The target was an acetyltransferase with this sequence: MEEPEEINEREVMEYYGYSGSFGVIKFYFRYLISWILQTMAKICPHYGISAKLQRMRGVKIGKHVYLGPGVQLDDLYPELVTIEDYVSIGMGTMIFVHSNPTCSPYLKTKYYPRDLKPVTVKSGAWIAPGSIILAGTTIGENSVVAAGSVVMKNVEPSTVVVGCPARVLKKLE

Its site was mostly helical, with hydrophobic side chains lying among lysines and arginines. The starting design was a 72-residue minibinder that met it with two helices: SLEADFRAKLGRAIQFFQEAVQAFIQSEIDDANGDEEGRERNMKKAQKAQERFIDAGAKAIQALLKVLKARQ

Folding the sequences together gives this model.
């Protein structure tokens, strides 16, 4: 059985179109730069600078976006995260566009291969602090994700969701 | 020499880094002035420079590894 470490490297190399030993160097250097930019964005006291650092990292971020302290966007695939205009993301929220059982040969090869699905946060949405947004979800226009929620499915526009797993609390229309 | 090659590659990487940051800053200035066309143009320029920085930085790292190996 091929080791997860070998599979993980191959998957990321294929995504970036890298090959050979030079490709490995390119990937780890890219990851280091991306990690530095995200770390700076997370600790920066100015939310506008935080958004600029994430744009530089490759996240698609519109105008008038608030990123609170400690916001973590996907570490490996920032370009698959889209945050539209007038979005507010509260402190400590995490957004993932991939899932991968990093170390388990059993889980990775038989049940949960790497999954890669974009996330879009639509215009005007408000994600309150401490939320977790899972891969492949769309957070609808002017929707609200209440603090501490875990979002596993799309949130319709103008809808408030709460909880783990997040469920509809009310509609704003 | 191996050291000279490393220094040349490092210099090119630094140049692309400076170009990326400069274009990114200009894109942010364009946005602040309401210049949507300029913002998009300079963001693309910044992204291209960033890709060149990644490539040049990797080449510099590869060159450094050759220097270190030759020194045993």
């Amino acid at each position: 059985m091929e080791e997860p470490e070998e599979i993980n490297e191959r998957e990321v190399m294929e995504y970036y179109g890298y090959s050979g030993s030079f490709g490995v160097i390119k990937f780890y250097f890219r990851y280091l730069i991306s990690w530095i930019l995200q770390t700076m964005a997370k600790i920066c006291p100015h939310y506008g600078i935080s958004a600029k650092l994430q744009r530089m990292r490759g996240v698609k971020i519109g105008k008038h976006v608030y990123l609170g302290p400690g916001v973590q966007l996907d570490d490996l695939y920032p370009e698959l995260v889209t945050i539209e205009d007038y979005v507010s993301i509260g402190m400590g929220t995490m957004i993932f566009v991939h899932s991968n059982p990093t170390c388990s040969p059993y889980l990775k090869t038989k049940y949960y291969p790497r999954d890669l699905k974009p996330v879009t946060v639509k215009s005007g949405a408000w994600i309150a602090p401490g939320s977790i947004i899972l891969a492949g979800t769309t957070i609808g226009e002017n929707s609200v994700v209440a603090a501490g929620s875990v979002v596993m499915k799309n949130v319709e526009p103008s809808t408030v969701v709460v909880g783990c797993p997040a469920r509809v609390l009310k509609k704003l229309e | 020499s191996l050291e000279a090659d490393f220094r040349a590659k490092l210099g090119r990487a630094i140049q692309f880094f400076q170009e990326a940051v400069q274009a990114f800053i200009q894109s942010e200035i364009d946005d602040a002035n309401g210049d949507e066309e300029g913002r998009e143009r300079n963001m693309k320029k910044a992204q291209k420079a960033q890709e060149r920085f990644i490539d040049a930085g990797a080449k510099a790292i590869q060159a450094l590894l050759k220097v270190l190996k030759a020194r045993q």

All structures and effects on binding here were computed, so they are presumably reasonable guesses but not measurements. Each variant was compared with the incumbent, the best design up to that point.

The first variant combined S27D in helix 1 with Q50Y in helix 2. Binder S27 had no steady partner, while Q50 hydrogen-bonded to the backbone of target M56. The predicted outcome was a large gain of affinity, and both mutations were kept. Y50 lay against target I33, whereas D27 made no stable contact. Added hydrophobic burial was a plausible cause, though neither mutation was tested alone.

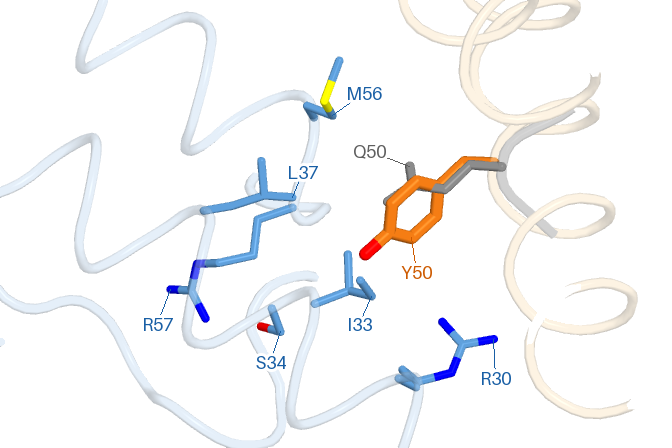
Q50Y, with the old side chain gray, the new one orange and target residues, including I33, L37 and M56, blue. These views use one predicted model apiece and draw its polar contacts as dashes; a bond that most other predictions lack is treated as absent in the text.

A58V enlarged a helix 2 alanine nestled against target F22, I25 and K26. It brought a steep decline in predicted binding and was dropped. Valine kept those partners and reached target F29 too, but its branched side chain probably crowded a closely fitting spot.

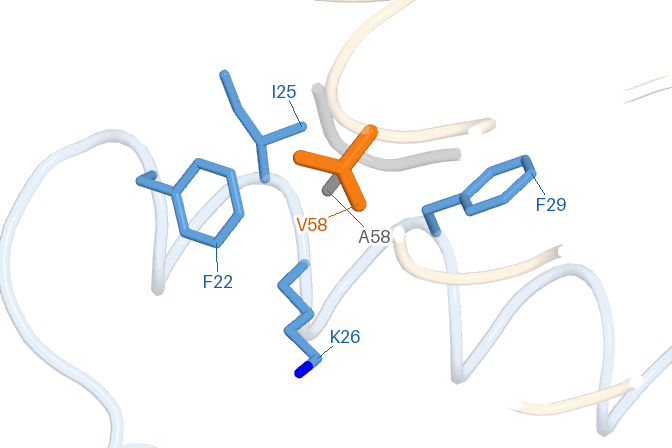
A58V beside target F22, I25, K26 and F29.

A58S added a hydroxyl to the same alanine. Engagement was expected to stay about the same, so the incumbent stood. Serine touched target F22 and K26 but not I25, suggesting that small size mattered more here than strict hydrophobicity.

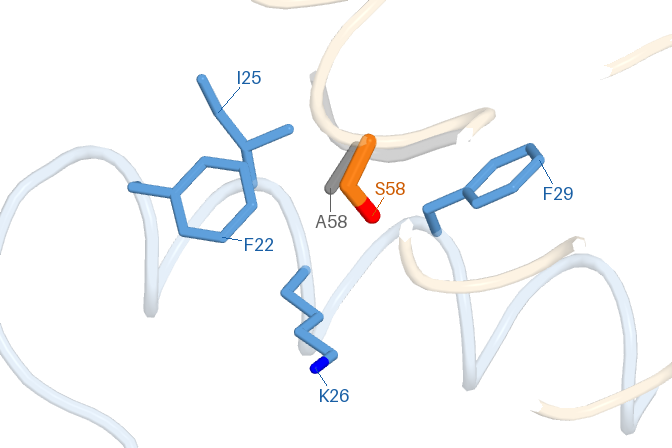
A58S beside target F22, I25, K26 and F29.

I54E and G57W came together in helix 2, where I54 rested on target F29, R30 and I33 and G57 only grazed F29. The prediction was a large loss of affinity, and the pair was discarded. The binder could not be placed reliably. A charge on a hydrophobic patch or a bulky ring in a narrow gap could each have been responsible.

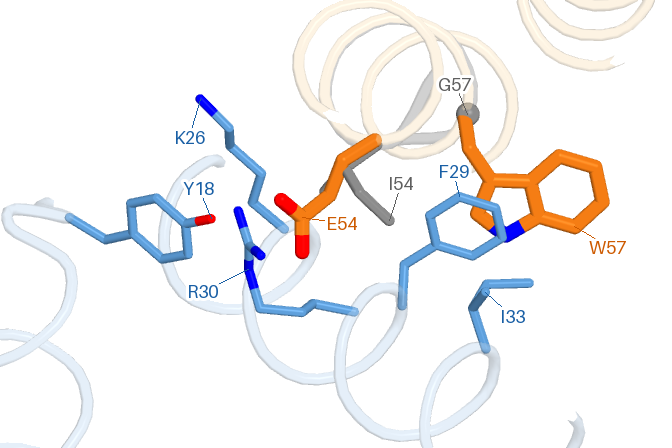
I54E and G57W laid onto the incumbent's pose, near target F29, R30 and I33.

R39T replaced a helix 2 arginine that touched target K63 and sat close to the likewise positive target R55. Modelled binding improved, and this became the incumbent. T39 had no lasting contact, so relief of charge repulsion was the likely benefit. Binder D27 also gained a salt bridge to target K52, and binder F24 met K52 and L53, but those shifts had accompanied A58V and A58S without any gain.

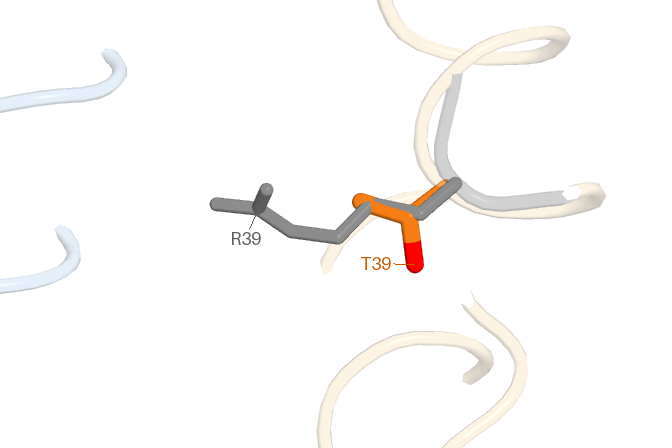
R39T, with the old binder laid onto the new pose.

G57M and A58I enlarged two neighbours, the glycine skimming target F29 and the alanine now against target F22 and K26. Engagement was predicted to be severely impaired, and neither was retained. No dependable pose emerged. Overcrowding would fit the A58V result, although the blame could not be divided.

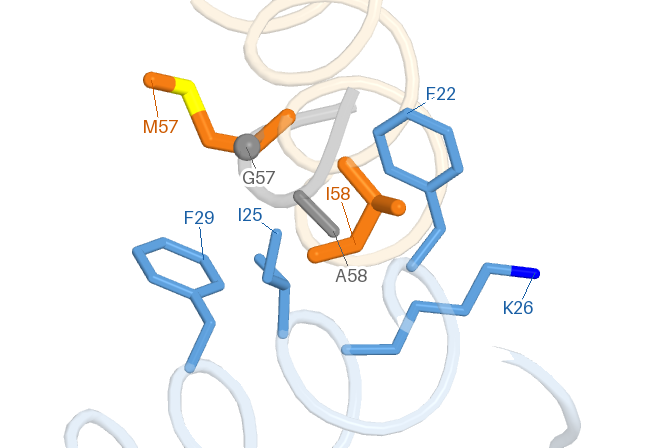
G57M and A58I with target F22, I25, K26 and F29.

I54Y was paired with I61L, further along helix 2. I54 now touched target K26, F29, R30 and I33, and I61 touched target I25 and F29. The computed outcome was a large loss of affinity, leaving the incumbent in place. The binding geometry was too uncertain for contacts to explain it.

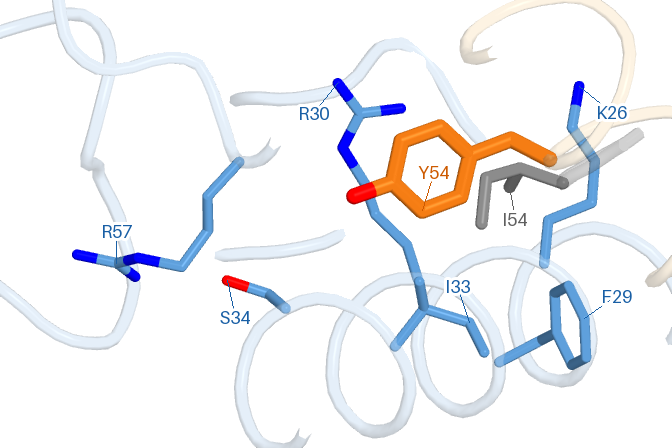
I54Y, from the pair with I61L, near target K26, F29, R30 and I33.

M43D swapped out a helix 2 methionine lying along target K52 and R55. What followed was a decline in predicted binding, so methionine stayed. Despite its complementary charge, aspartate scarcely reached R55, and binder D27 and D31 lost their salt bridges to K52. The position seemed to need a side chain long enough to lie against the aliphatic stems of these basic residues.

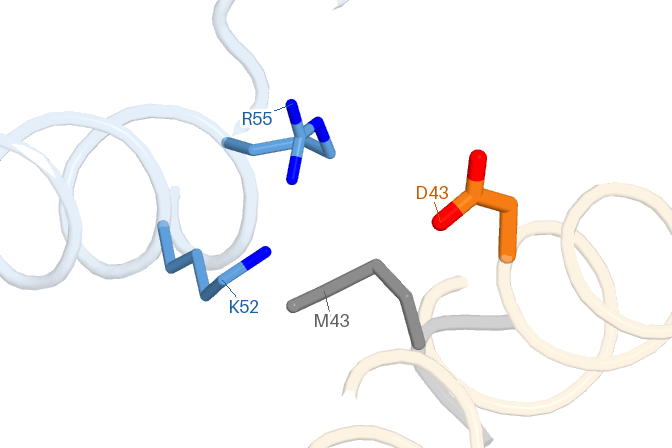
M43D beside target K52 and R55.

I54Y was then made alone, at the isoleucine set among target K26, F29, R30 and I33. Engagement was expected to suffer badly, and the variant was set aside. Again there was no trustworthy pose. Tyrosine was thus damaging even without I61L, presumably because its ring did not fit.

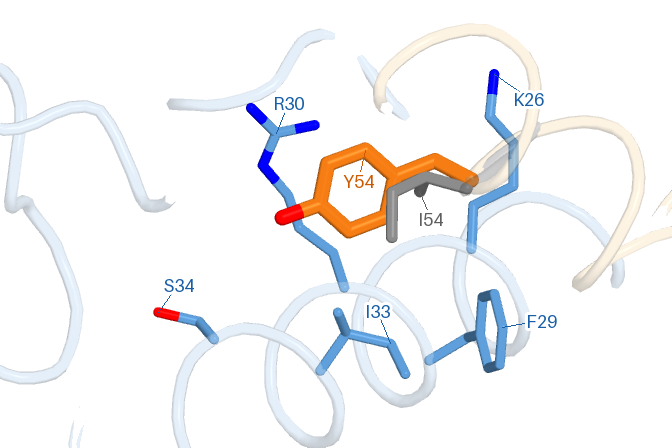
I54Y alone, near target K26, F29, R30, I33 and S34.

E28D shortened a helix 1 glutamate that formed a salt bridge with target K52. The predicted result was a loss of affinity, and it was not kept. Aspartate preserved the bridge and lay against the lysine, but binder F24 lost target K52 and L53, and binder D27 lost its own bridge. The shorter acid may have held K52 in a position that suited those neighbours less.

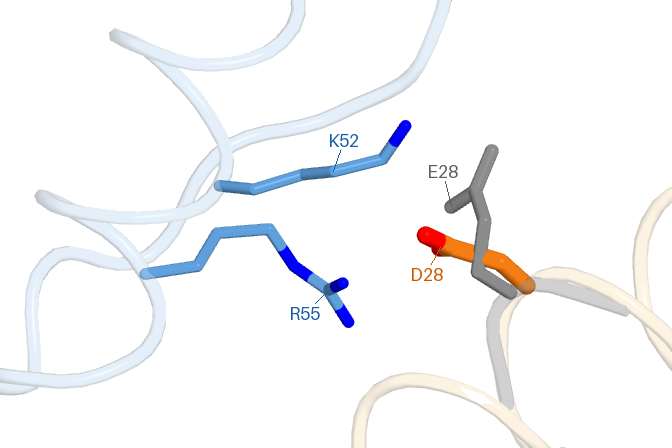
E28D near target K52 and R55, with the old binder laid onto the new pose.

Q62E put a charge where a helix 2 glutamine leaned on target F22 and I25. It produced no real shift in modelled binding, and glutamine remained. Glutamate kept both contacts, which probably depended on the shape the two residues share.

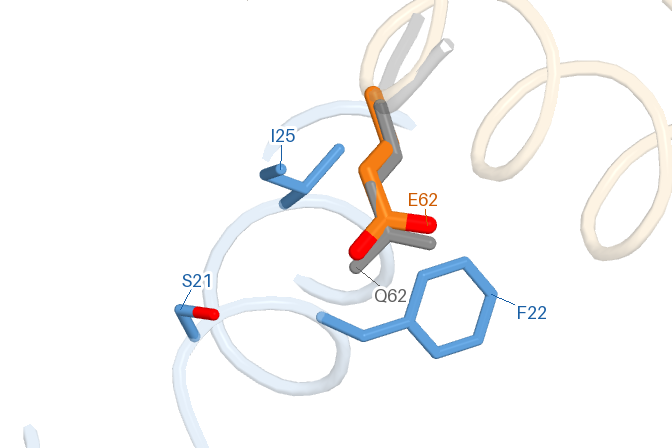
Q62E beside target S21, F22 and I25.

I54L moved the branch point of the side chain contacting target K26, F29, R30 and I33. With leucine, engagement was predicted to be impaired, so isoleucine stayed. L54 held three partners but lost K26, and binder D55 lost its salt bridge to that lysine. Shape evidently counted as well as hydrophobicity.

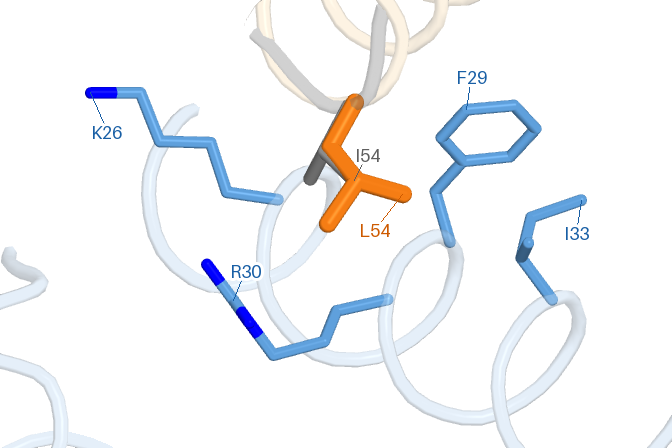
I54L among target K26, F29, R30 and I33.

I54V trimmed one carbon from the same isoleucine. The computed outcome was a loss of affinity, and the incumbent held. Valine retained target K26 and R30 but no longer reached F29 or I33, probably leaving that hydrophobic patch less well covered.

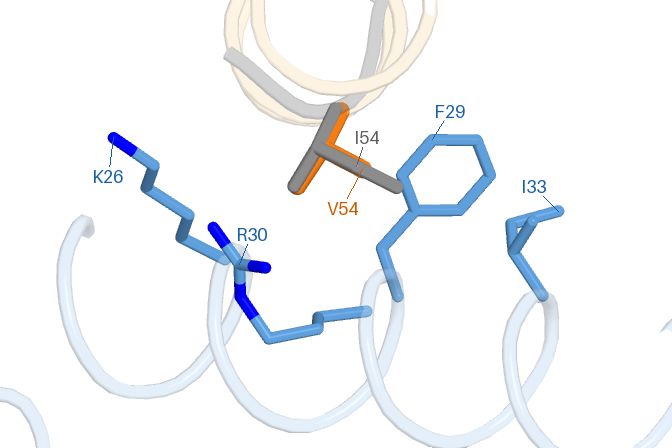
I54V among target K26, F29, R30 and I33.

G57F placed a ring where glycine had just brushed target F29. This gave a sharp decline in predicted binding and was not carried forward. Phenylalanine did settle against F29, but binder I61 lost that residue and binder Q62 lost target I25. The ring may have propped this end of helix 2 away from the surface.

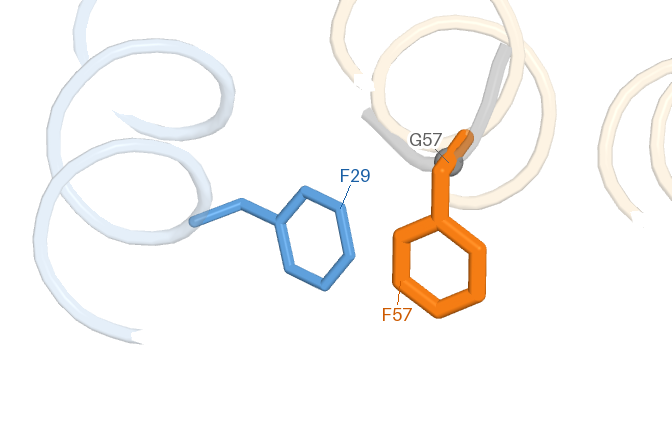
G57F beside target F29.

I28 replaced glutamate in the variant E28I, giving up that helix 1 residue's salt bridge with target K52. Engagement was expected to be enhanced, and the mutation was kept. Isoleucine lay against target I49 and K52, while binder D27 and D31 still paired with the lysine. With that charge already met, a hydrophobic contact was apparently worth more than a third acid.

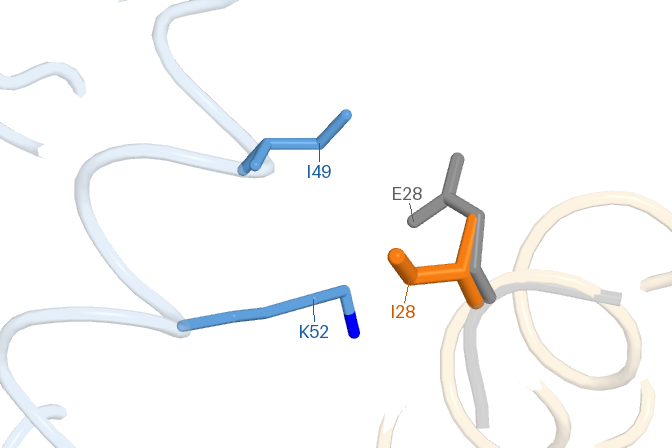
E28I beside target I49 and K52.

The best design overall carried S27D, E28I, R39T and Q50Y. Its interface was modelled with confidence, and its predicted binding was far better than that of the start: SLEADFRAKLGRAIQFFQEAVQAFIQDIIDDANGDEEGTERNMKKAQKAYERFIDAGAKAIQALLKVLKARQ

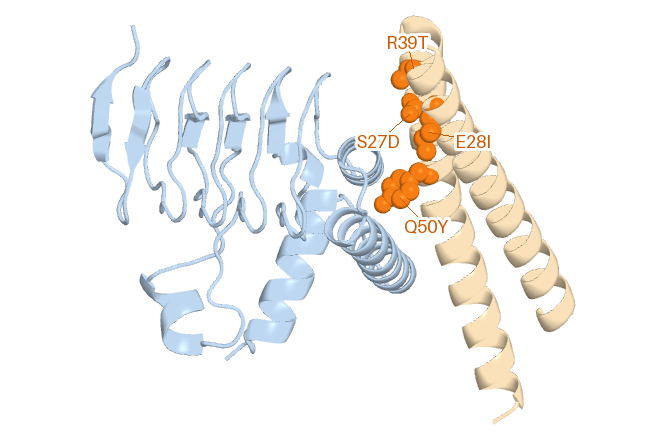
The final complex, with the target pale blue, the binder pale orange and side chains that differ from the start as orange spheres.

The predictions favored a helix 2 that fitted closely over target F22, I25, F29 and I33. Binder position 54 did best with isoleucine, as leucine and valine fell short and tyrosine fell far short. Position 57 favored glycine and position 58 alanine or serine, while 62 accepted glutamine or glutamate. Binder F53 and I61 added hydrophobic contact, and Y50, introduced alongside D27, finally covered target I33, L37 and M56. Binder E51 and D55, never varied, formed salt bridges with target R30 and K26.

Around target I49, K52 and R55, the predictions favored hydrophobic side chains with enough reach, namely binder I28 and M43 alongside F24, with D27 and D31 balancing the lysine. They disfavored bulk at binder positions 57 and 58, a short acid at 28 or 43, and a positive charge at 39 next to target R55.